# Tuning a minibinder against a DUF982 protein

The target is a DUF982 domain-containing protein from Rhizobiaceae.

Target sequence: MSEVRFPSPIRVLSPGSSLIVSTVWEAVEYLKQWPSKRGSHYRIARQHCLDALDGLRSPRAAQASFITAVKTAGLLL

Starting binder: NKNLTKKEKEEQKYVKKKKKEFHHLFPILERIVDKNAAEGKDAKDDPEYKYYKKEMIKVGKQAKFTEEQIETILGLLFD

Backbone model:
């Protein structure tokens, strides 16, 4: 399976530290360990990142949704 | 390399088909989990959830996801 990369890396808050999310798979891993409430923006980002893993959505579109979710949750650094 | 054998082309087509099936199974499981949560029930006890989870695991392997990747994706359904 080809690695699906975001157009640019995203720095996010992680318990006790921070992470750099550069690939769609890394975003999926972060969504699994999501440290905040799982609202509508989380659900949208989850679906868009899964769509991108399957080639049904561009990585750029999935990144936009992921950024919106982390920003809304106060997790964007 | 573009010089794929007939067998390799058939495998690529099969894997692509299984990725599409895998993609469609996740929203089905999500709906089952949401339905059970709305009723105050545990989806893991729902026979419909059990059926589609087994299908998603089978199809995920056919789509060449690792077992670890499949577990991670299924884990997204629960907090």
């Amino acid at each position: 399976m080809s690695e699906v990369r975001f157009p640019s890396p995203i720095r996010v808050l992680s318990p006790g530290s921070s992470l750099i999310v550069s690939t769609v798979w890394e975003a999926v891993e972060y969504l699994k360990q999501w440290p905040s409430k799982r609202g509508s923006h989380y659900r949208i980002a989850r679906q868009h990142c899964l769509d991108a893993l399957d080639g049904l959505r561009s990585p750029r579109a999935a990144q936009a949704s992921f950024i919106t979710a982390v920003k809304t949750a106060g997790l964007l650094l | 390399n573009k010089n794929l054998t007939k067998k390799e082309k058939e495998e690529q087509k099969y894997v692509k088909k299984k990725k599409k099936e895998f993609h469609h199974l996740f929203p089905i499981l999500e709906r089952i989990v949401d339905k059970n949560a709305a009723e105050g029930k545990d989806a893991k006890d729902d026979p419909e959830y059990k059926y589609y989870k087994k299908e998603m695991i089978k199809v995920g392997k056919q789509a060449k996801f690792t077992e670890e990747q499949i577990e991670t994706i299924l884990g997204l359904l629960f907090d």

All structures and outcomes here are computed rather than measured, with each change judged from the predicted interface.

## Contacts with target Trp25 and the arginines

The first variant is Q69K in the binder's third helix, where Gln69 rests against target Trp25. With this replacement, the binder is predicted to underperform the start. No reliable pose emerges, but a charge may be unwelcome beside that aromatic ring.

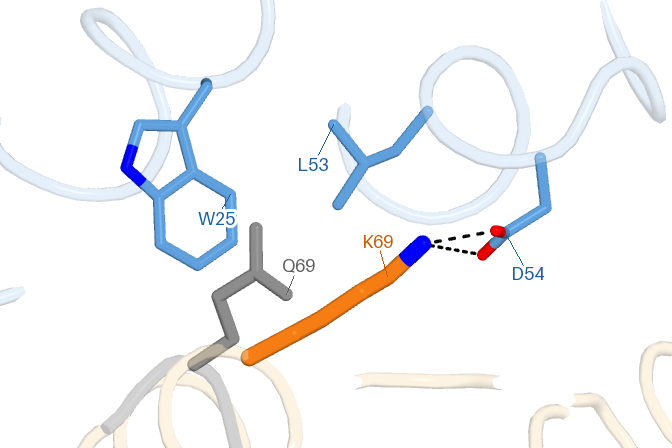
Q69K, with the old side chain in gray, the new one in orange, and target Trp25, Leu53 and Asp54 in blue. These views use one predicted model apiece and draw its polar contacts as dashes; a bond that most other predictions lack is treated as absent in the text.

Next come E30F and D79E. Binder Glu30, in the first helix, forms salt bridges with target Arg43 and Arg46, while the binder's terminal Asp79 pairs with target Arg38. The prediction marks this pair as affinity-reducing. Its placement is uncertain; losing the charge at position 30 is a plausible cause, though neither replacement is isolated.

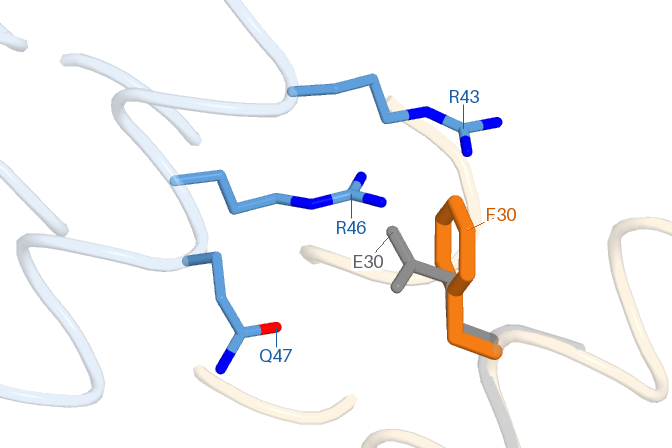
E30F laid onto the earlier pose, with target Arg43, Arg46 and Gln47.

D34S changes the first-helix aspartate that also pairs with target Arg43. Here the call is that predicted binding goes down. The new contacts are unclear, but a neutral serine cannot keep the salt bridge, which probably matters.

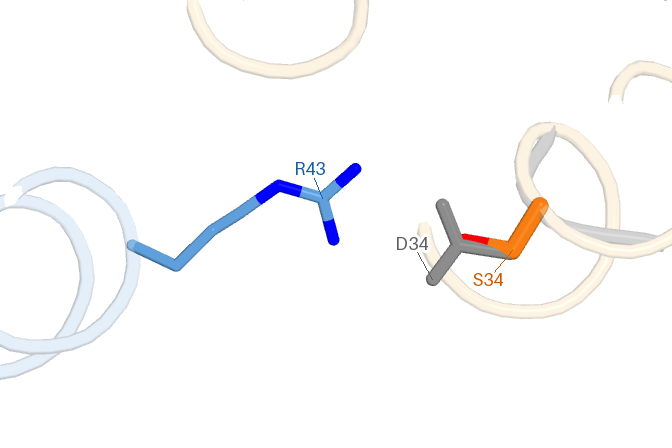
D34S laid onto the earlier pose, with target Arg43.

## Along the first helix

Still on the starting binder, K19Y replaces a lysine lying against target Met1. Given this replacement, the binder is expected to bind worse. It has no dependable pose, so a preference for a flexible, positive side chain here is only an inference.

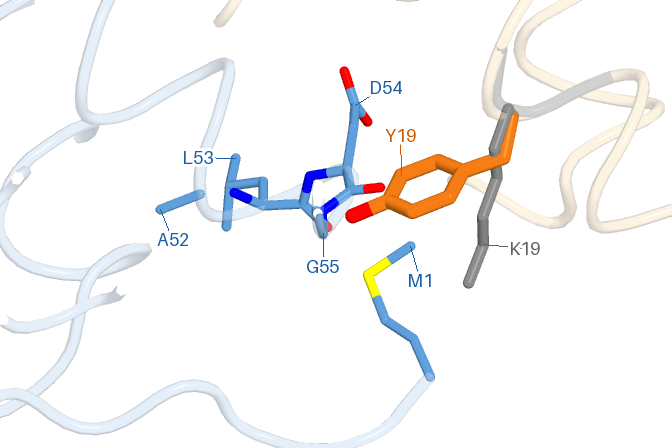
K19Y laid onto the earlier pose, with target Met1, Leu53 and Asp54.

One position along, K20R replaces a lysine that has no consistent contact with the target. This makes for a far better binder in the prediction, and the variant becomes the working design. Binder Arg20 finds no lasting partner either, so the contacts do not explain the gain.

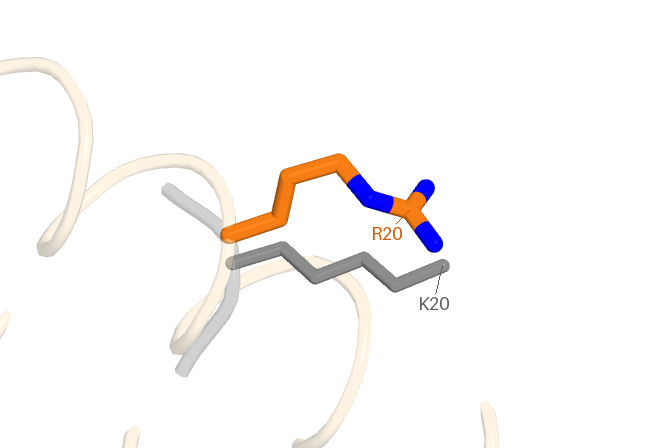
K20R, with no target residue near enough to draw.

H23N and D34W come together. Binder His23 hydrogen-bonds to target Asp51 and also touches target Asp54 and Leu56, while binder Asp34 pairs with target Arg43. With both included, the binder is predicted to fall far behind the working design. No clear pose results. Losing the salt bridge would fit the D34S result, but H23N may contribute too.

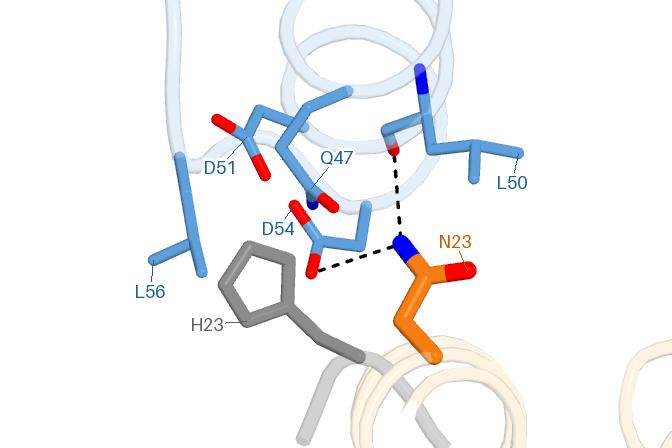
H23N, with target Asp51, Asp54 and Leu56.

F22V and E30T alter a phenylalanine that only grazes target Asp54 and the glutamate bridging target Arg43 and Arg46. The prediction rates the pair as strongly affinity-reducing. The pose is unresolved; removing the acid is again a suspect, although two beta-branched residues could also weaken the helix.

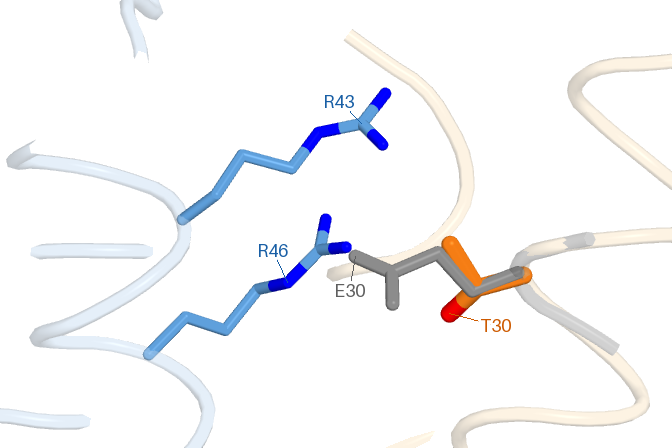
E30T, with target Arg43 and Arg46.

K19R and E30D change that same glutamate along with binder Lys19, which now just brushes target Met1 and Asp54. The call is that predicted binding goes up, and both join Arg20 in the working design. Binder Arg19 lies against target Met1 and forms a salt bridge with target Asp54, while the shorter Asp30 keeps both arginine partners. The added bridge may help, but the credit cannot be divided.

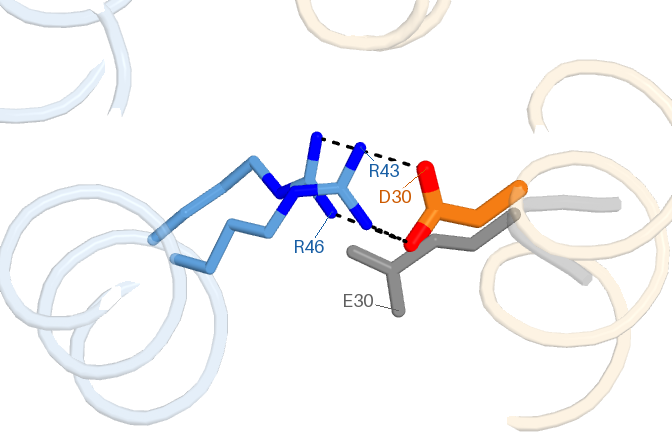
E30D, with target Arg43 and Arg46.

## Across the first and third helices

The next variant combines H23Q, at the histidine facing target Asp51, Asp54 and Leu56, with L76F in the third helix. Binder Leu76 nestles among target Leu31, Lys32, Arg46 and Leu50, and its backbone hydrogen-bonds to that arginine. Given both, the binder is expected to bind far worse. It cannot be placed reliably. Phenylalanine may crowd the leucine's pocket, though glutamine could share the blame.

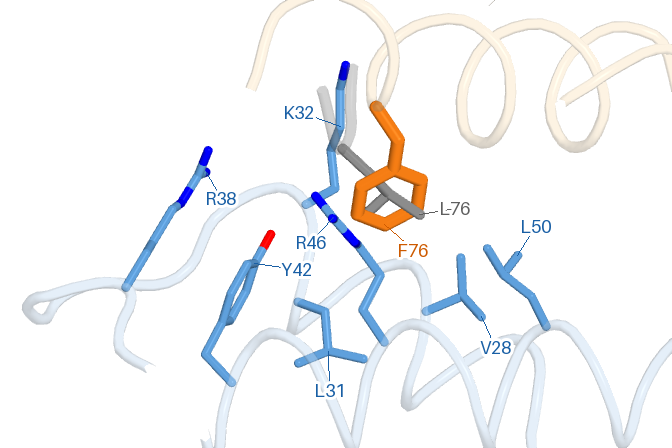
L76F, with target Leu31, Lys32, Arg46 and Leu50.

R19Y replaces the arginine that touches target Met1 and pairs with target Asp54. This makes for a far worse binder in the prediction. No trustworthy contacts emerge, but the result echoes K19Y and suggests that a neutral ring is a poor substitute for a flexible cation near that aspartate.

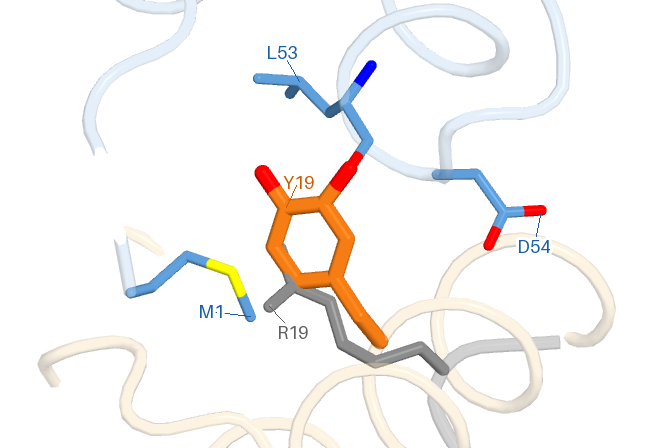
R19Y, with target Met1, Leu53 and Asp54.

D30W and T72Y replace the aspartate paired with target Arg43 and Arg46 and a third-helix threonine touching target Trp25, Glu29 and Lys32. As long as both are included, predicted binding trails the working design by a wide margin. With the pose uncertain, lost charge and added bulk are both reasonable explanations.

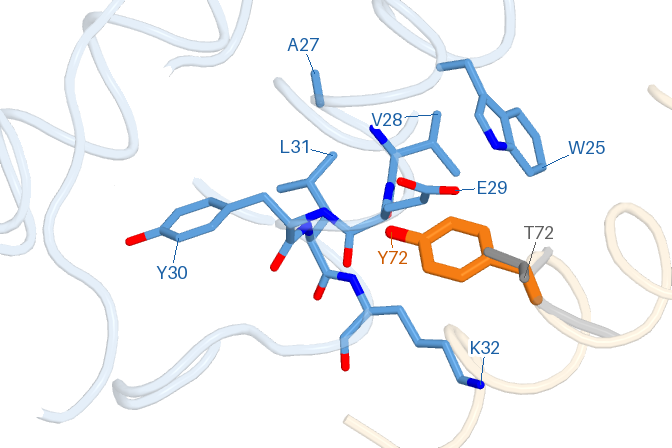
T72Y laid onto the earlier pose, with target Trp25, Val28, Glu29 and Lys32.

Another variant pairs R19Y with D79Y, changing the arginine beside target Met1 and Asp54 and the terminal aspartate paired with target Arg38. The prediction labels this strongly affinity-reducing. There is no convincing pose, and since R19Y alone causes a large drop, this says little about position 79.

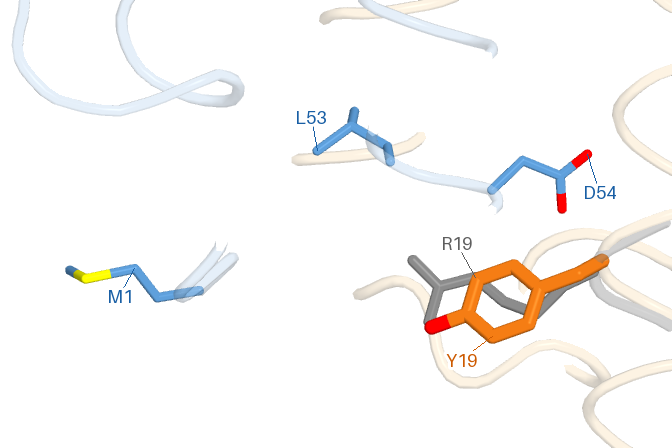
R19Y in the paired variant, with target Met1, Leu53 and Asp54.

I73G and L76E both fall in the third helix. Binder Ile73 contacts target Trp25 and Leu50, and binder Leu76 fills the space among target Leu31, Lys32, Arg46 and Leu50. The call is that predicted binding goes sharply down. The arrangement is unresolved, but either change could undo nonpolar packing: glycine removes a side chain and loosens helices, while glutamate puts a charge beside leucines.

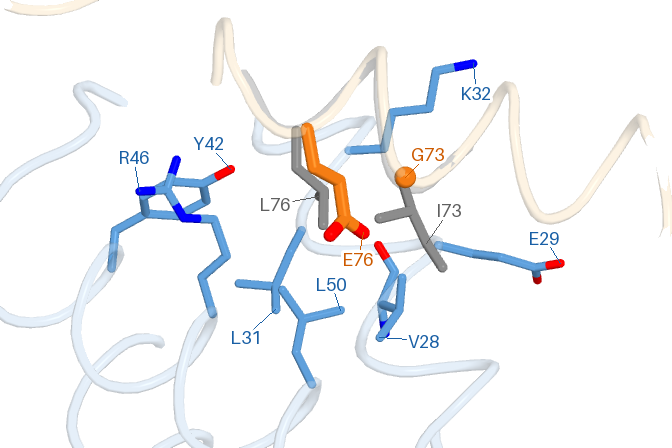
L76E and I73G laid onto the earlier pose, with target Leu31, Lys32, Arg46 and Leu50.

Back in the first helix, F26S replaces a ring lying against target Arg46 and Leu50. Given serine here, the binder is expected to bind far worse. No firm pose is found; the likely reason is that a small polar side chain cannot cover the leucine and the arginine's hydrocarbon stem.

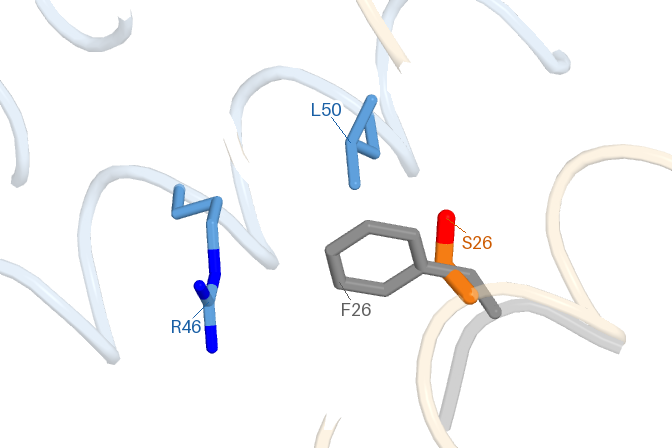
F26S, with target Arg46 and Leu50.

H23F replaces the histidine that hydrogen-bonds to target Asp51 and touches target Asp54 and Leu56. In the prediction this makes for a better binder, and it is carried into the working design. Binder Phe23 sits against target Leu50, Leu53 and Asp54, suggesting that covering the leucines is worth more than the hydrogen bond.

Other shifts may contribute. Binder Arg20 gains a hydrogen bond to the backbone of target Asp54, and binder Phe65 meets target Trp25 as binder Thr72 leaves it. Binder Glu68 also comes near target Glu29, a possible repulsion.

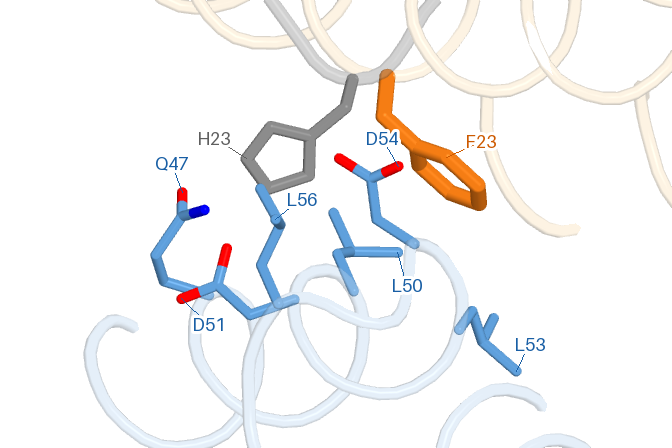
H23F, with target Leu50, Asp51, Leu53, Asp54 and Leu56.

## The second helix and the contact with target Met1

E48D shortens a second-helix glutamate that has no regular partner on the target. With it included, the binder is predicted to track the working design closely, and it is not kept. Binder Asp48 makes no persistent contact either, which probably explains the indifference.

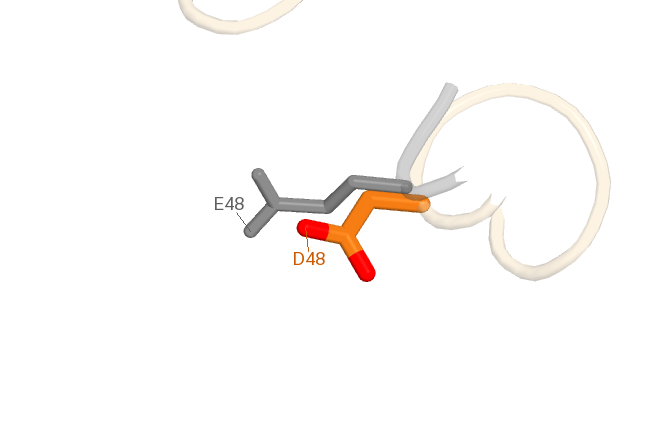
E48D, with no target residue near enough to draw.

R19K is then combined with E48D. In the working design, binder Arg19 rests on target Met1, and binder Glu48 is out of steady contact. The prediction reads as roughly affinity-neutral, so the working design stands. Binder Lys19 hydrogen-bonds to the backbone of target Leu53 and touches target Asp54, so either positive residue seems to serve in this background.

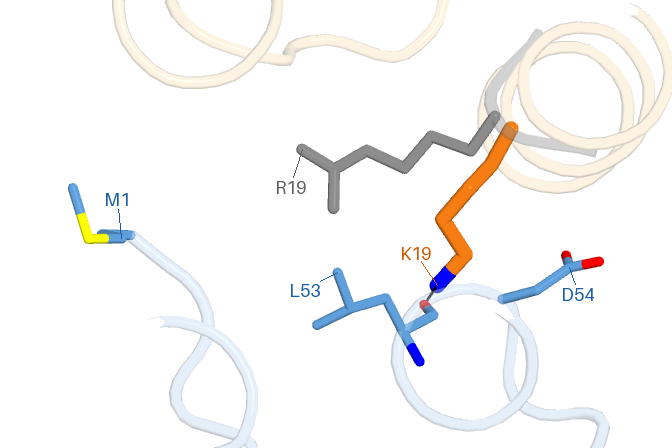
R19K, with target Met1, Leu53 and Asp54.

## The whole interface

The best design overall carries K19R, K20R, H23F and E30D. Its interface is modelled with confidence, and it is predicted to bind far better than the start.

Final binder: NKNLTKKEKEEQKYVKKKRREFFHLFPILDRIVDKNAAEGKDAKDDPEYKYYKKEMIKVGKQAKFTEEQIETILGLLFD

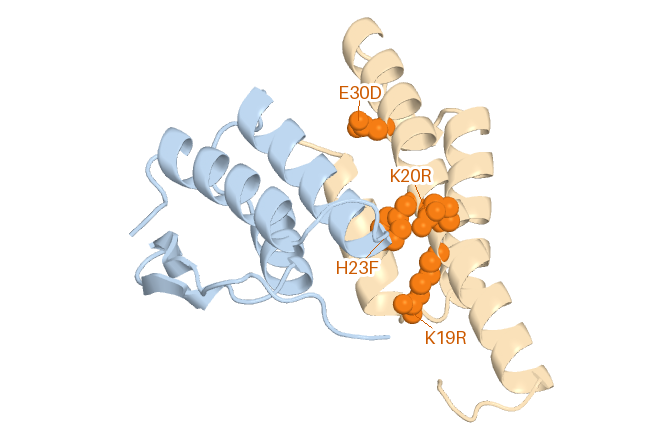
The final complex, with the target in pale blue, the binder in pale orange, and side chains that differ from the start as orange spheres.

The predictions favor a nonpolar center, with binder Phe23 and Phe26 covering the region around target Leu50. Single replacements support both. Binder Ile73 against target Trp25 and binder Leu76 among target Val28, Leu31 and Leu50 also look worth keeping, though that evidence comes from paired changes.

Around this center, they favor complementary charges: acids at binder positions 30 and 34 facing target Arg43 and Arg46, and arginine or lysine at position 19. Arginine is preferred over lysine at position 20, where in the final model it pairs with target Asp54 and touches target Leu56.

The replacements to avoid on the binder are tyrosine at 19, serine at 26 or 34, and lysine at 69. Less directly, the predictions also argue against removing the acid at 30, adding a large ring at 72, or giving up the aliphatic side chains at 73 and 76.